Antibody Fv variants against a high-potential iron-sulfur protein

Target, high-potential iron-sulfur protein from Pseudomonadota: MNNINRRNFFKISAGAVIGMTVGGVSLRAFAAEPVKLDDPLAAAMKYTHKSEKADQKCANCNLIQGEDGQEWRPCAIFPGKLVAAEGWCSAWVKKV

Starting Fv, with heavy (HC) and light (LC) chains each numbered sequentially: VH: DVQLKQSGPGLVQPSQSLSITCTVSGFSLIYHLIHWVRQSPGKGLEWLGVIFPNGMSVYNAAFISRLTISKDNSKSQVFFKMNSLQANDTGIYYCGRNYDLGSMDYWGQGTSVTVSS VL: DIQMTQTTSSLSASLGDRVTISCRASQDISSYLNWYQQKPDGTVKLLIYYASKLYSGVPSRFSGSGSGTDYSLTISNLEQEDIATYFCQQAYGYPFTFGGGTKLEIK

This is the structural model for those sequences.
């Protein structure tokens, strides 16, 4: 029996990068898109832009990256994408 | 003191399975992602997959049919199992701790794997 | 998959030299580019992440630059301990991919 038929597989396509210019002098604009809710990894992780949990959100998750206080930040789960600071996913773990 | 210690080397016969245990100390697997990377003479460094703090994994599509990454948080162990090994799977297999922006700051010592008949 | 190319596979330099190692991505990776040092004994260390951020404990003679598709690692004031192979790696998307490496030797 072929094992491939018994496992849930995530295929993460190569990211498309939308370049945009941000008004920083001498800085290249690093455009990163918000993760899309229909992205297969986002769906598998039950990612949402607005947490329904009182005390759990991306901003207080140990996996959040980038600058505190920003509305959209990088996350270790979703390379090359931004998550909402008020969002949530099933990998949420308290910041230590 | 962050460390990742890998189980010893394997002489693996063709078509058999490879199992490596990565035992971590100085940090907890419930807060960190662990990546797997191999280095072979023919293909250099190849990323094989990652296991998330919640136990879900993402795999390189080239390996998804024969690779399983799992873990036991209470034992601080990550498990790597790859089936159906062939000669071109010969190489050094590493586990690595995710740091920032997709980097890996601490690597295990490597597990040398030779596939021979 | 994003291909990472280090066209120089081997490089010879003298102690005290300034060395630049190049890495090119097959598409824009928005500075999601990391650099590693692998010593002859196989030990791997993170040097630079996100194109230009110096990892803690790495000597300041290492620096990274670049954007878009073209990136560089610079080693100033080359020392004997810098004999190693250097790899770039993109973290823009899964699967992560590595350059082929540049072996640095002291002549």
């Amino acid at each position: 029996m072929n094992n491939i038929n018994r496992r849930n597989f995530f295929k993460i396509s190569a990211g498309a990068v939308i370049g945009m210019t941000v008004g920083g002098v001498s800085l290249r604009a690093f455009a990163a898109e918000p993760v899309k809710l229909d992205d297969p990894l986002a769906a598998a992780m039950k990612y949402t832009h607005k947490s329904e949990k009182a005390d759990q959100k991306c901003a207080n998750c140990n996996l959040i990256q980038g600058e505190d206080g920003q509305e959209w930040r990088p996350c270790a789960i979703f390379p090359g994408k931004l998550v909402a600071a008020e969002g949530w996913c099933s990998a949420w773990v308290k910041k230590v | 003191d962050v460390q990742l210690k890998q189980s010893g080397p394997g002489l693996v016969q063709p078509s058999q399975s490879l199992s490596i245990t990565c035992t971590v100390s100085g940090f907890s697997l419930i807060y960190h992602l662990i990546h797997w990377v191999r280095q072979s003479p023919g293909k250099g460094l190849e990323w094989l997959g990652v296991i998330f703090p919640n136990g879900m994994s993402v795999y390189n599509a080239a390996f998804i049919s024969r690779l399983t990454i799992s873990k036991d948080n209470s034992k601080s162990q990550v498990f790597f199992k790859m089936n159906s090994l062939q000669a071109n799977d010969t190489g050094i297999y590493y586990c690595g701790r995710n740091y920032d922006l997709g980097s890996m700051d601490y690597w295990g010592q490597g597990t040398s794997v030779t596939v021979s008949s | 998959d994003i291909q990472m190319t280090q066209t120089t596979s081997s490089l010879s330099a003298s102690l005290g030299d300034r060395v630049t190692i190049s890495c090119r991505a097959s598409q824009d990776i928005s500075s999601y580019l990391n650099w590693y040092q692998q010593k002859p004994d196989g030990t791997v260390k993170l040097l630079i992440y996100y194109a230009s951020k110096l990892y803690s404990g790495v000597p300041s003679r290492f620096s990274g630059s670049g954007s878009g598709t073209d990136y560089s690692l610079t080693i100033s004031n080359l020392e004997q301990e810098d004999i190693a192979t250097y790899f770039c790696q993109q973290a823009y998307g899964y699967p992560f991919t590595f350059g082929g490496g540049t072996k640095l030797e002291i002549k």

All structures and outcomes here came from computational prediction, and no affinity was measured.

1. The first variant combined HC Asn54Tyr in CDR-H2 with LC Ser31Gln in CDR-L1. Asn54 had rested against target Ala91, while Ser31 had no stable contact. The pair was predicted to be deleterious relative to the starting design, which remained the reference. Tyr54 reached target Ala91 and Val93 and hydrogen-bonded to the Trp92 backbone, while Gln31 stayed unengaged. The binding geometry changed, perhaps to accommodate the ring, but neither mutation could be blamed individually.

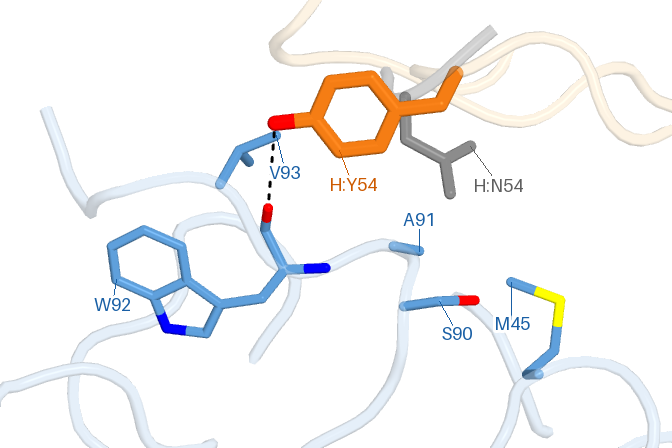
HC Asn54Tyr, with the old side chain in gray, the new one in orange, and target Met45, Ser90, Ala91, Trp92 and Val93 in blue. Here and below, any dashes link polar atoms that lie close in one sampled model; the discussion ignores those that don't recur across predictions.

2. HC Phe52Ser replaced a CDR-H2 ring that lay against target Leu41, Met45 and Ile77. This variant was expected to be a weaker binder. Serine only grazed Met45 and Ile77, and LC Tyr94 lost its hydrogen bond to the target Ile77 backbone. A small polar side chain probably could not cover this hydrophobic patch.

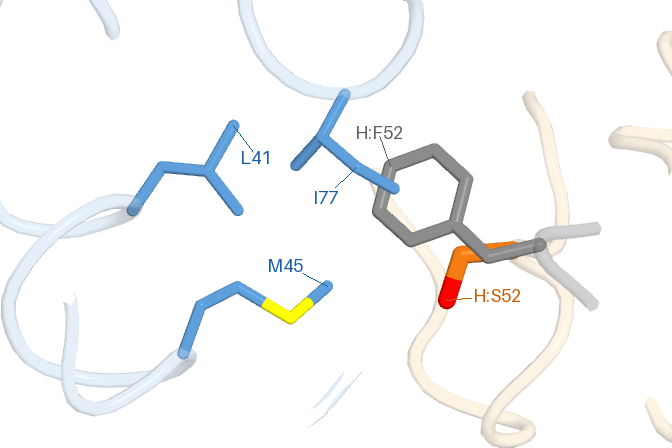
HC Phe52Ser with target Leu41, Met45 and Ile77.

3. LC Gly93Ser added a side chain in CDR-L3, where glycine had only brushed target Pro79. The mutation was predicted to be beneficial, and this variant became the reference. Serine made equally little contact with Pro79, although LC Tyr50 gained a hydrogen bond to the target Ala31 backbone. The local contacts did not explain the gain, but replacing a flexible glycine may have steadied the loop.

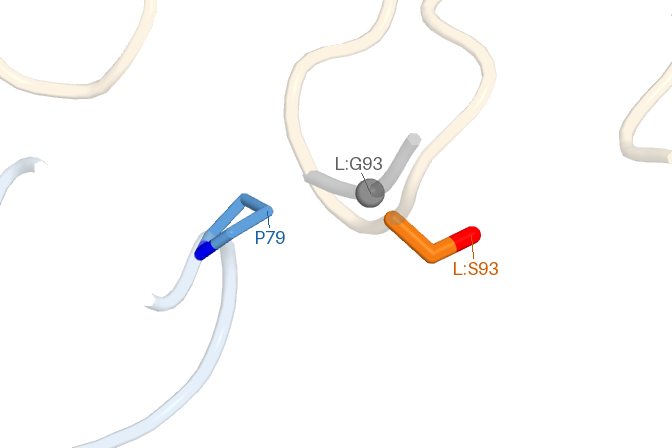
LC Gly93Ser beside target Pro79.

4. HC Pro53Ile changed the CDR-H2 proline that sat against target Leu63. Weaker binding was predicted. Isoleucine kept that contact and extended to target Ala91 and Val93, while the bond from LC Tyr50 to target Ala31 disappeared. Proline restricts the backbone, and the loop shape it supported may have been worth more than the extra hydrophobic contact.

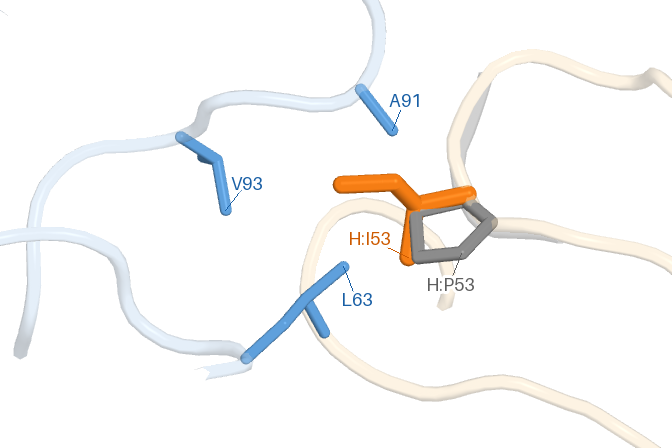
HC Pro53Ile with target Leu63, Ala91 and Val93, the old binder superimposed on the new pose.

5. HC Leu33Gly removed a CDR-H1 side chain that contacted target Ala76. This was expected to hurt badly. Glycine made no lasting contact, and the Fv repositioned: HC Phe52 left target Leu41 and Met45 for Ala76, and HC Tyr31 traded target Asn62 for Lys94. Leucine probably filled a space that kept its neighbors in register, so deleting it disturbed more than its own contact.

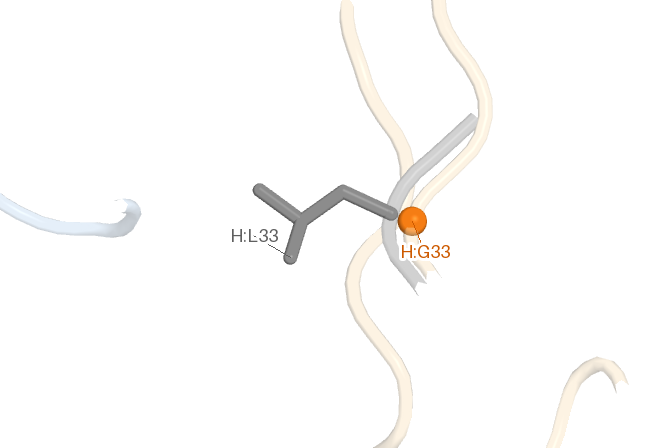
HC Leu33Gly, with the old binder overlaid on the new pose and no target residue near enough to draw.

6. Next came HC Tyr99Pro/LC Tyr50Leu. Tyr99 in CDR-H3 had been at the fringe of target Gln65, while Tyr50 in CDR-L2 had contacted target Phe30 and hydrogen-bonded to the Ala31 backbone. The combination was predicted to be strongly deleterious. Pro99 still skimmed Gln65, but Leu50 was disengaged and the binding mode moved. HC Asp100 gained a hydrogen bond to Gln65, while HC Leu101 lost target Phe30 and LC Tyr32 lost target Ala32. The missing tyrosine contacts, a proline-distorted CDR-H3, or both could have been responsible.

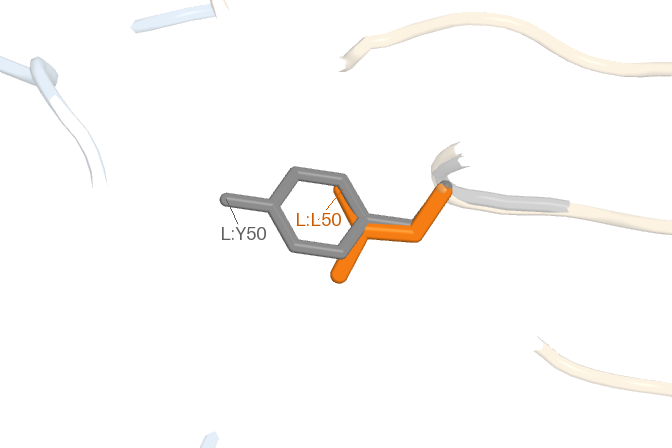
LC Tyr50Leu, with the old binder placed on the new pose and no target residue within drawing range.

7. LC Tyr50Ser altered the same tyrosine alone, again starting from its contacts with target Phe30 and Ala31. The variant was predicted to bind more weakly. Ser50 had no persistent contact, and HC Leu101 also lost Phe30. A new hydrogen bond from LC Ser30 to the target Phe30 backbone apparently did not compensate. In this reference, the ring may have helped hold that target loop against the Fv.

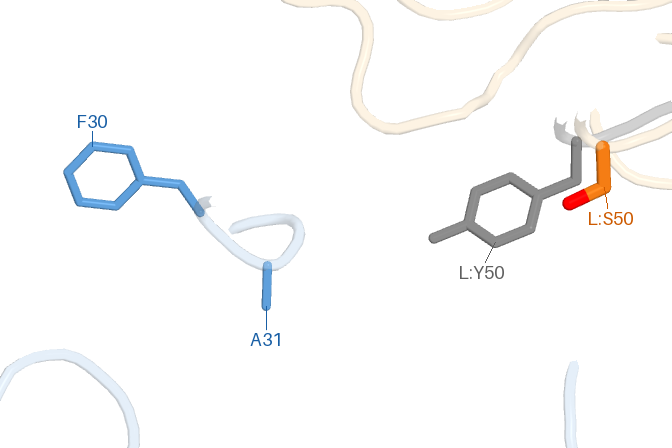
LC Tyr50Ser with target Phe30 and Ala31.

8. LC Tyr94Met replaced a CDR-L3 residue that nestled against target Leu41 and Pro79 and hydrogen-bonded to the Ile77 backbone. A much weaker binder was expected. The complex could not be placed reliably, so methionine's contacts were unknown. Methionine is hydrophobic but has neither a rigid ring nor a hydroxyl, suggesting that the site depended on one or both.

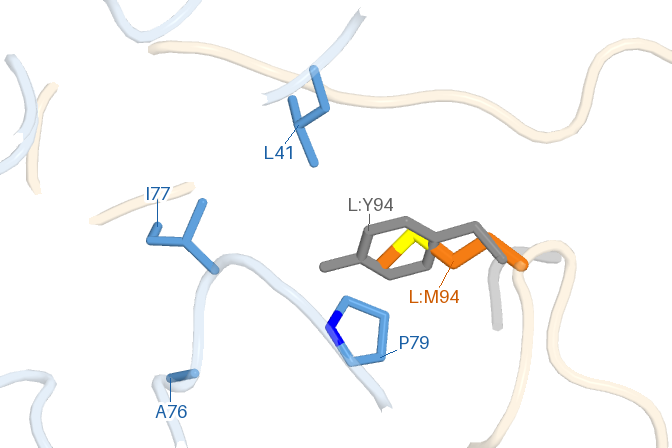
LC Tyr94Met superimposed on the earlier design's pose, with target Leu41, Ala76, Ile77 and Pro79.

9. HC Asn54Leu put a similarly sized, nonpolar residue in place of the asparagine next to target Ala91. The predicted effect was severely deleterious. Leucine still touched Ala91, but the Fv settled differently and HC Phe52 lost target Leu41. Together with variant 1, this suggested a preference for a compact polar residue, whose amide could pair with nearby backbone groups or support the CDR-H2 turn.

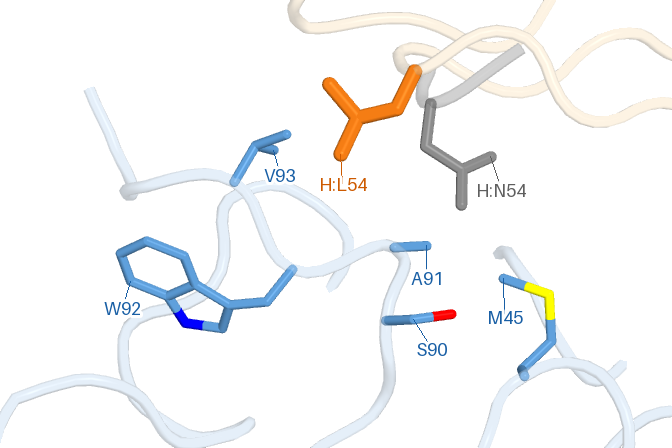
HC Asn54Leu with target Met45, Ser90, Ala91, Trp92 and Val93.

10. HC Asp100Glu lengthened an acidic CDR-H3 residue that had made only glancing contact with target Gln65. It was predicted to be neutral and was not kept. Glutamate met Gln65 more fully, but the geometry adjusted and LC Tyr50 lost its bond to target Ala31. Reaching Gln65 was apparently not enough in itself, or the changes canceled out.

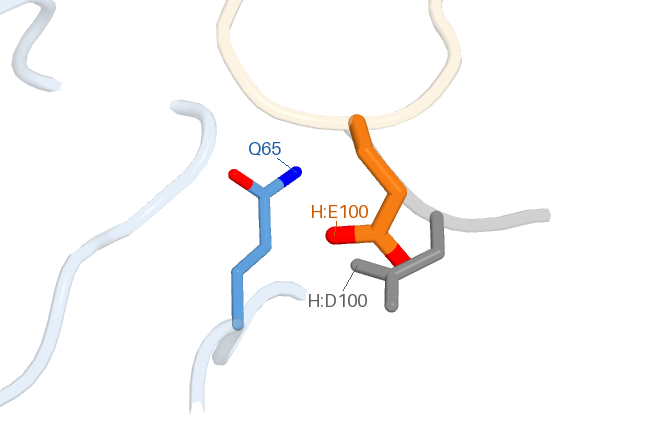
HC Asp100Glu beside target Gln65.

11. HC Asp100Tyr/LC Tyr92Phe changed that same aspartate near target Gln65, along with a CDR-L3 tyrosine lying against target Gly80. This variant was predicted to bind more tightly and became the reference, with LC Ser93 retained. Tyr100 leaned against Gln65 and Phe92 kept the Gly80 contact, although the bond from LC Tyr50 to target Ala31 was lost. A broad ring can cover a glutamine side chain, and the Gly80 contact seemed to need no hydroxyl, but the credit could not be divided between the mutations.

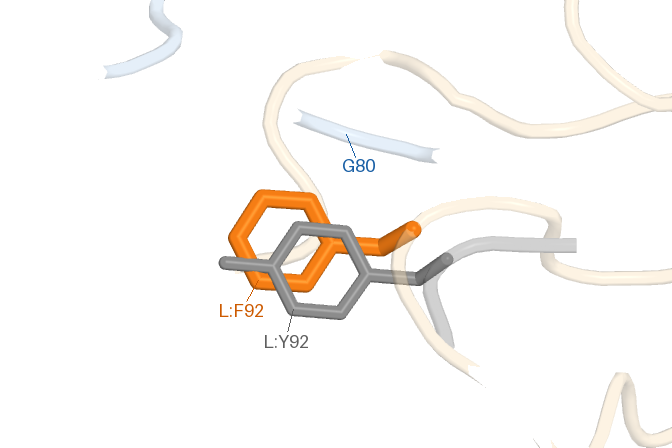
LC Tyr92Phe beside target Gly80.

12. LC Ser93Ala/Phe96Tyr changed two CDR-L3 residues near target Pro79, which Ser93 had grazed and Phe96 had pressed against. The prediction was neutral, so the reference stood. Both replacements kept their predecessors' contacts. HC Tyr100 gained a hydrogen bond to the target Gly66 backbone, and LC Phe92 formed a main-chain bond with target Gly80. The serine hydroxyl therefore looked dispensable, consistent with the earlier gain having come from replacing glycine.

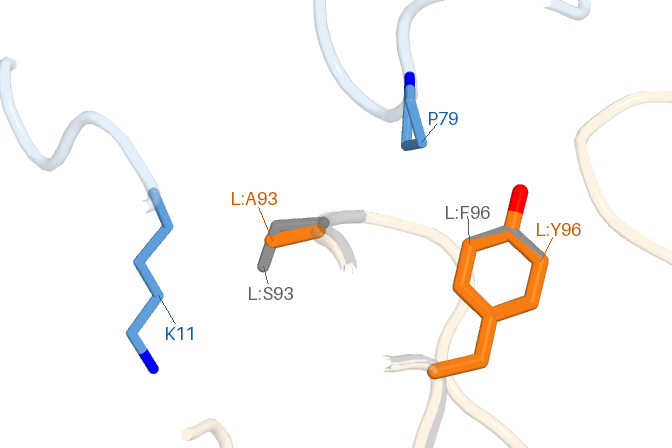
LC Phe96Tyr/Ser93Ala with target Lys11 and Pro79, the old binder overlaid on the new pose.

13. HC Tyr100Lys/LC Tyr32Arg exchanged two rings for positive charges. Tyr100 had contacted target Gln65, and Tyr32 in CDR-L1 had contacted target Ala32 and Gly80. The pair was expected neither to help nor to hurt. Lys100 just reached Gln65, and Arg32 skimmed target Phe30, Ala31, Ala32 and Gly80. The main-chain bond between LC Phe92 and Gly80 appeared again and may have offset the looser packing. Neither ring seemed essential.

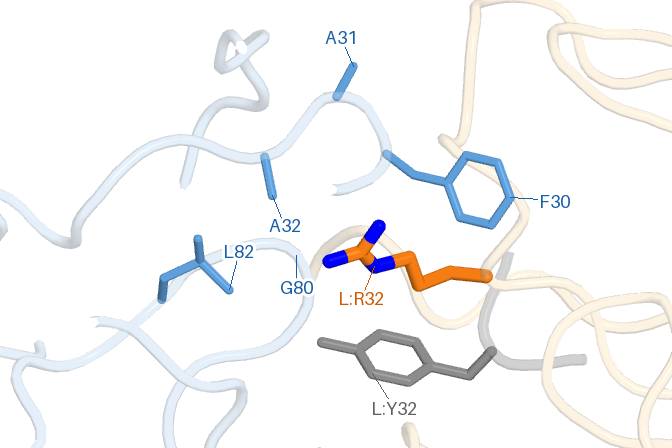
LC Tyr32Arg with target Phe30, Ala31, Ala32, Gly80 and Leu82.

14. LC Tyr50Ser was tried again in the newer reference, where Tyr50 hydrogen-bonded to the target Ala29 backbone. This time it was predicted to be neutral. Ser50 again made no stable contact. The Fv moved, HC Tyr31 swapped target Asn62 for Lys94, and hydrogen bonds formed from HC Tyr100 to target Gly66 and from LC Phe92 to target Gly80. Those bonds may have compensated, and the contrast with variant 7 suggested that the value of Tyr50 depended on the surrounding design.

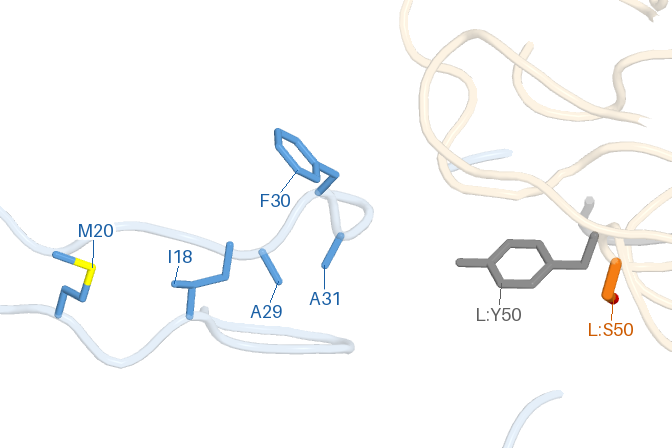
LC Tyr50Ser with target Ile18, Met20, Ala29, Phe30 and Ala31.

15. LC Phe92Lys/Phe96Leu replaced the CDR-L3 rings touching target Gly80 and Pro79, respectively. Predicted binding was about unchanged. Lys92 only brushed those residues, and Leu96 lost steady contact. Meanwhile, LC Tyr32 and Tyr50 hydrogen-bonded to the target Ala31 backbone, and LC Ala91 made a main-chain bond with Gly80. These polar contacts plausibly balanced the lost ring packing.

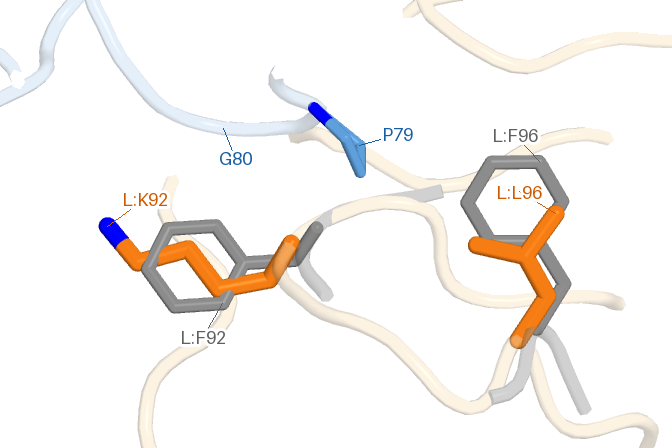
LC Phe92Lys/Phe96Leu with target Pro79 and Gly80.

16. LC Tyr49Arg changed a framework residue just before CDR-L2 that had no consistent contact with the target. The mutation was predicted to be neutral. Arginine did not engage the target either, so the added charge probably had nothing to act on.

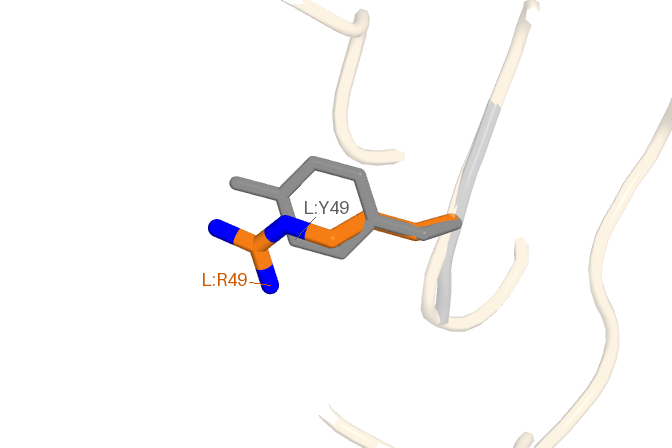
LC Tyr49Arg, with the old binder superimposed on the new pose and no target residue close enough to show.

17. HC Tyr31Phe removed the hydroxyl from a CDR-H1 residue that lay against target Asn62, Val93 and Val96 and hydrogen-bonded to Asn62 through its own backbone. No real change in binding was expected. Phenylalanine preserved all of this and added target Lys94, while HC Tyr100 bonded to the target Gly66 backbone. The ring and main chain, common to both residues, probably did the work.

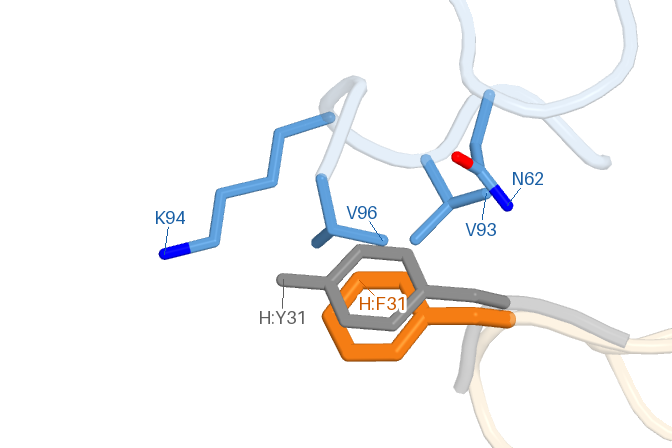
HC Tyr31Phe with target Asn62, Val93, Lys94 and Val96.

18. LC Tyr32Met replaced the ring next to target Ala32 and Gly80 with a flexible hydrophobic chain. The variant was predicted to bind about as well as the reference. Methionine contacted target Phe30 instead, HC Val58 picked up target Leu41, and LC Phe92 made its main-chain bond with Gly80. As in variant 13, the interface seemed able to rearrange around a different residue here.

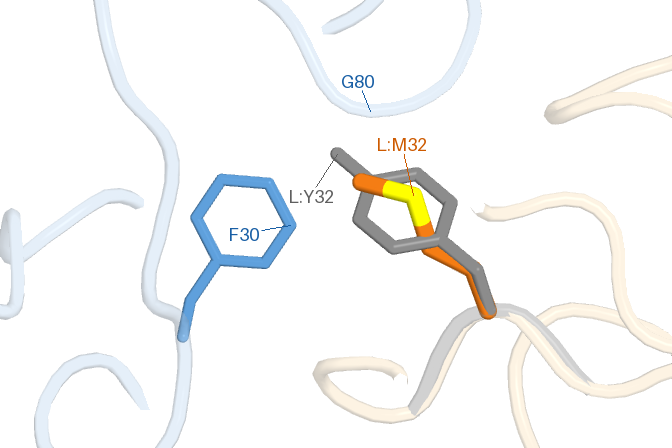
LC Tyr32Met with target Phe30 and Gly80, the old binder placed on the new pose.

The best design overall was variant 11, carrying HC Asp100Tyr and LC Tyr92Phe/Gly93Ser. It was expected to be a much stronger binder than the starting Fv, and its interface was modelled with confidence.

Final sequence: VH: DVQLKQSGPGLVQPSQSLSITCTVSGFSLIYHLIHWVRQSPGKGLEWLGVIFPNGMSVYNAAFISRLTISKDNSKSQVFFKMNSLQANDTGIYYCGRNYYLGSMDYWGQGTSVTVSS VL: DIQMTQTTSSLSASLGDRVTISCRASQDISSYLNWYQQKPDGTVKLLIYYASKLYSGVPSRFSGSGSGTDYSLTISNLEQEDIATYFCQQAFSYPFTFGGGTKLEIK

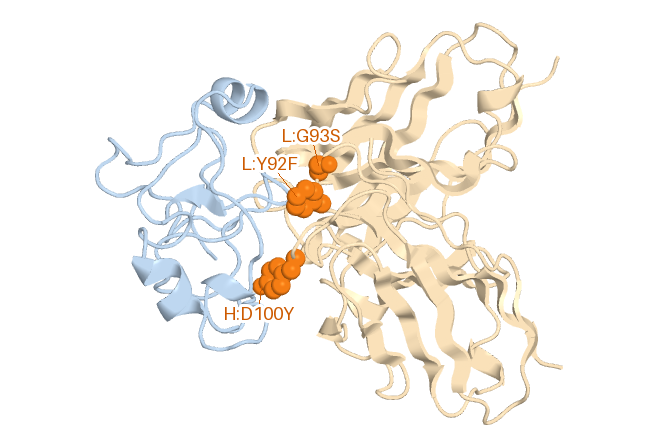
The final complex, with the target in pale blue, the binder in pale orange, and side chains that differ from the start as orange spheres.

For this target, the predictions favored hydrophobic coverage of Leu41, Met45, Ala76, Ile77 and Pro79. That meant a large nonpolar side chain at HC Phe52, aliphatic bulk at HC Leu33, and a ring that could also bond to the target backbone at LC Tyr94. In CDR-H2 they favored Pro53 against target Leu63 and a compact polar Asn54, which hydrogen-bonded to the target Ser90 backbone in the final model. At HC 31, either tyrosine or phenylalanine suited the surface around target Asn62, Val93 and Val96.

The predicted gains came from a small non-glycine residue at LC 93 and from HC Tyr100 together with LC Phe92, although those last positions later accepted lysine in paired mutations. LC 32, 49 and 96 were also permissive, while LC Tyr50 mattered before variant 11 but was replaceable afterward. The predictions argued against shrinking HC 33 or 52, replacing LC Tyr94 with methionine, and putting greasier side chains at HC 53 or 54, even where these touched more of the target.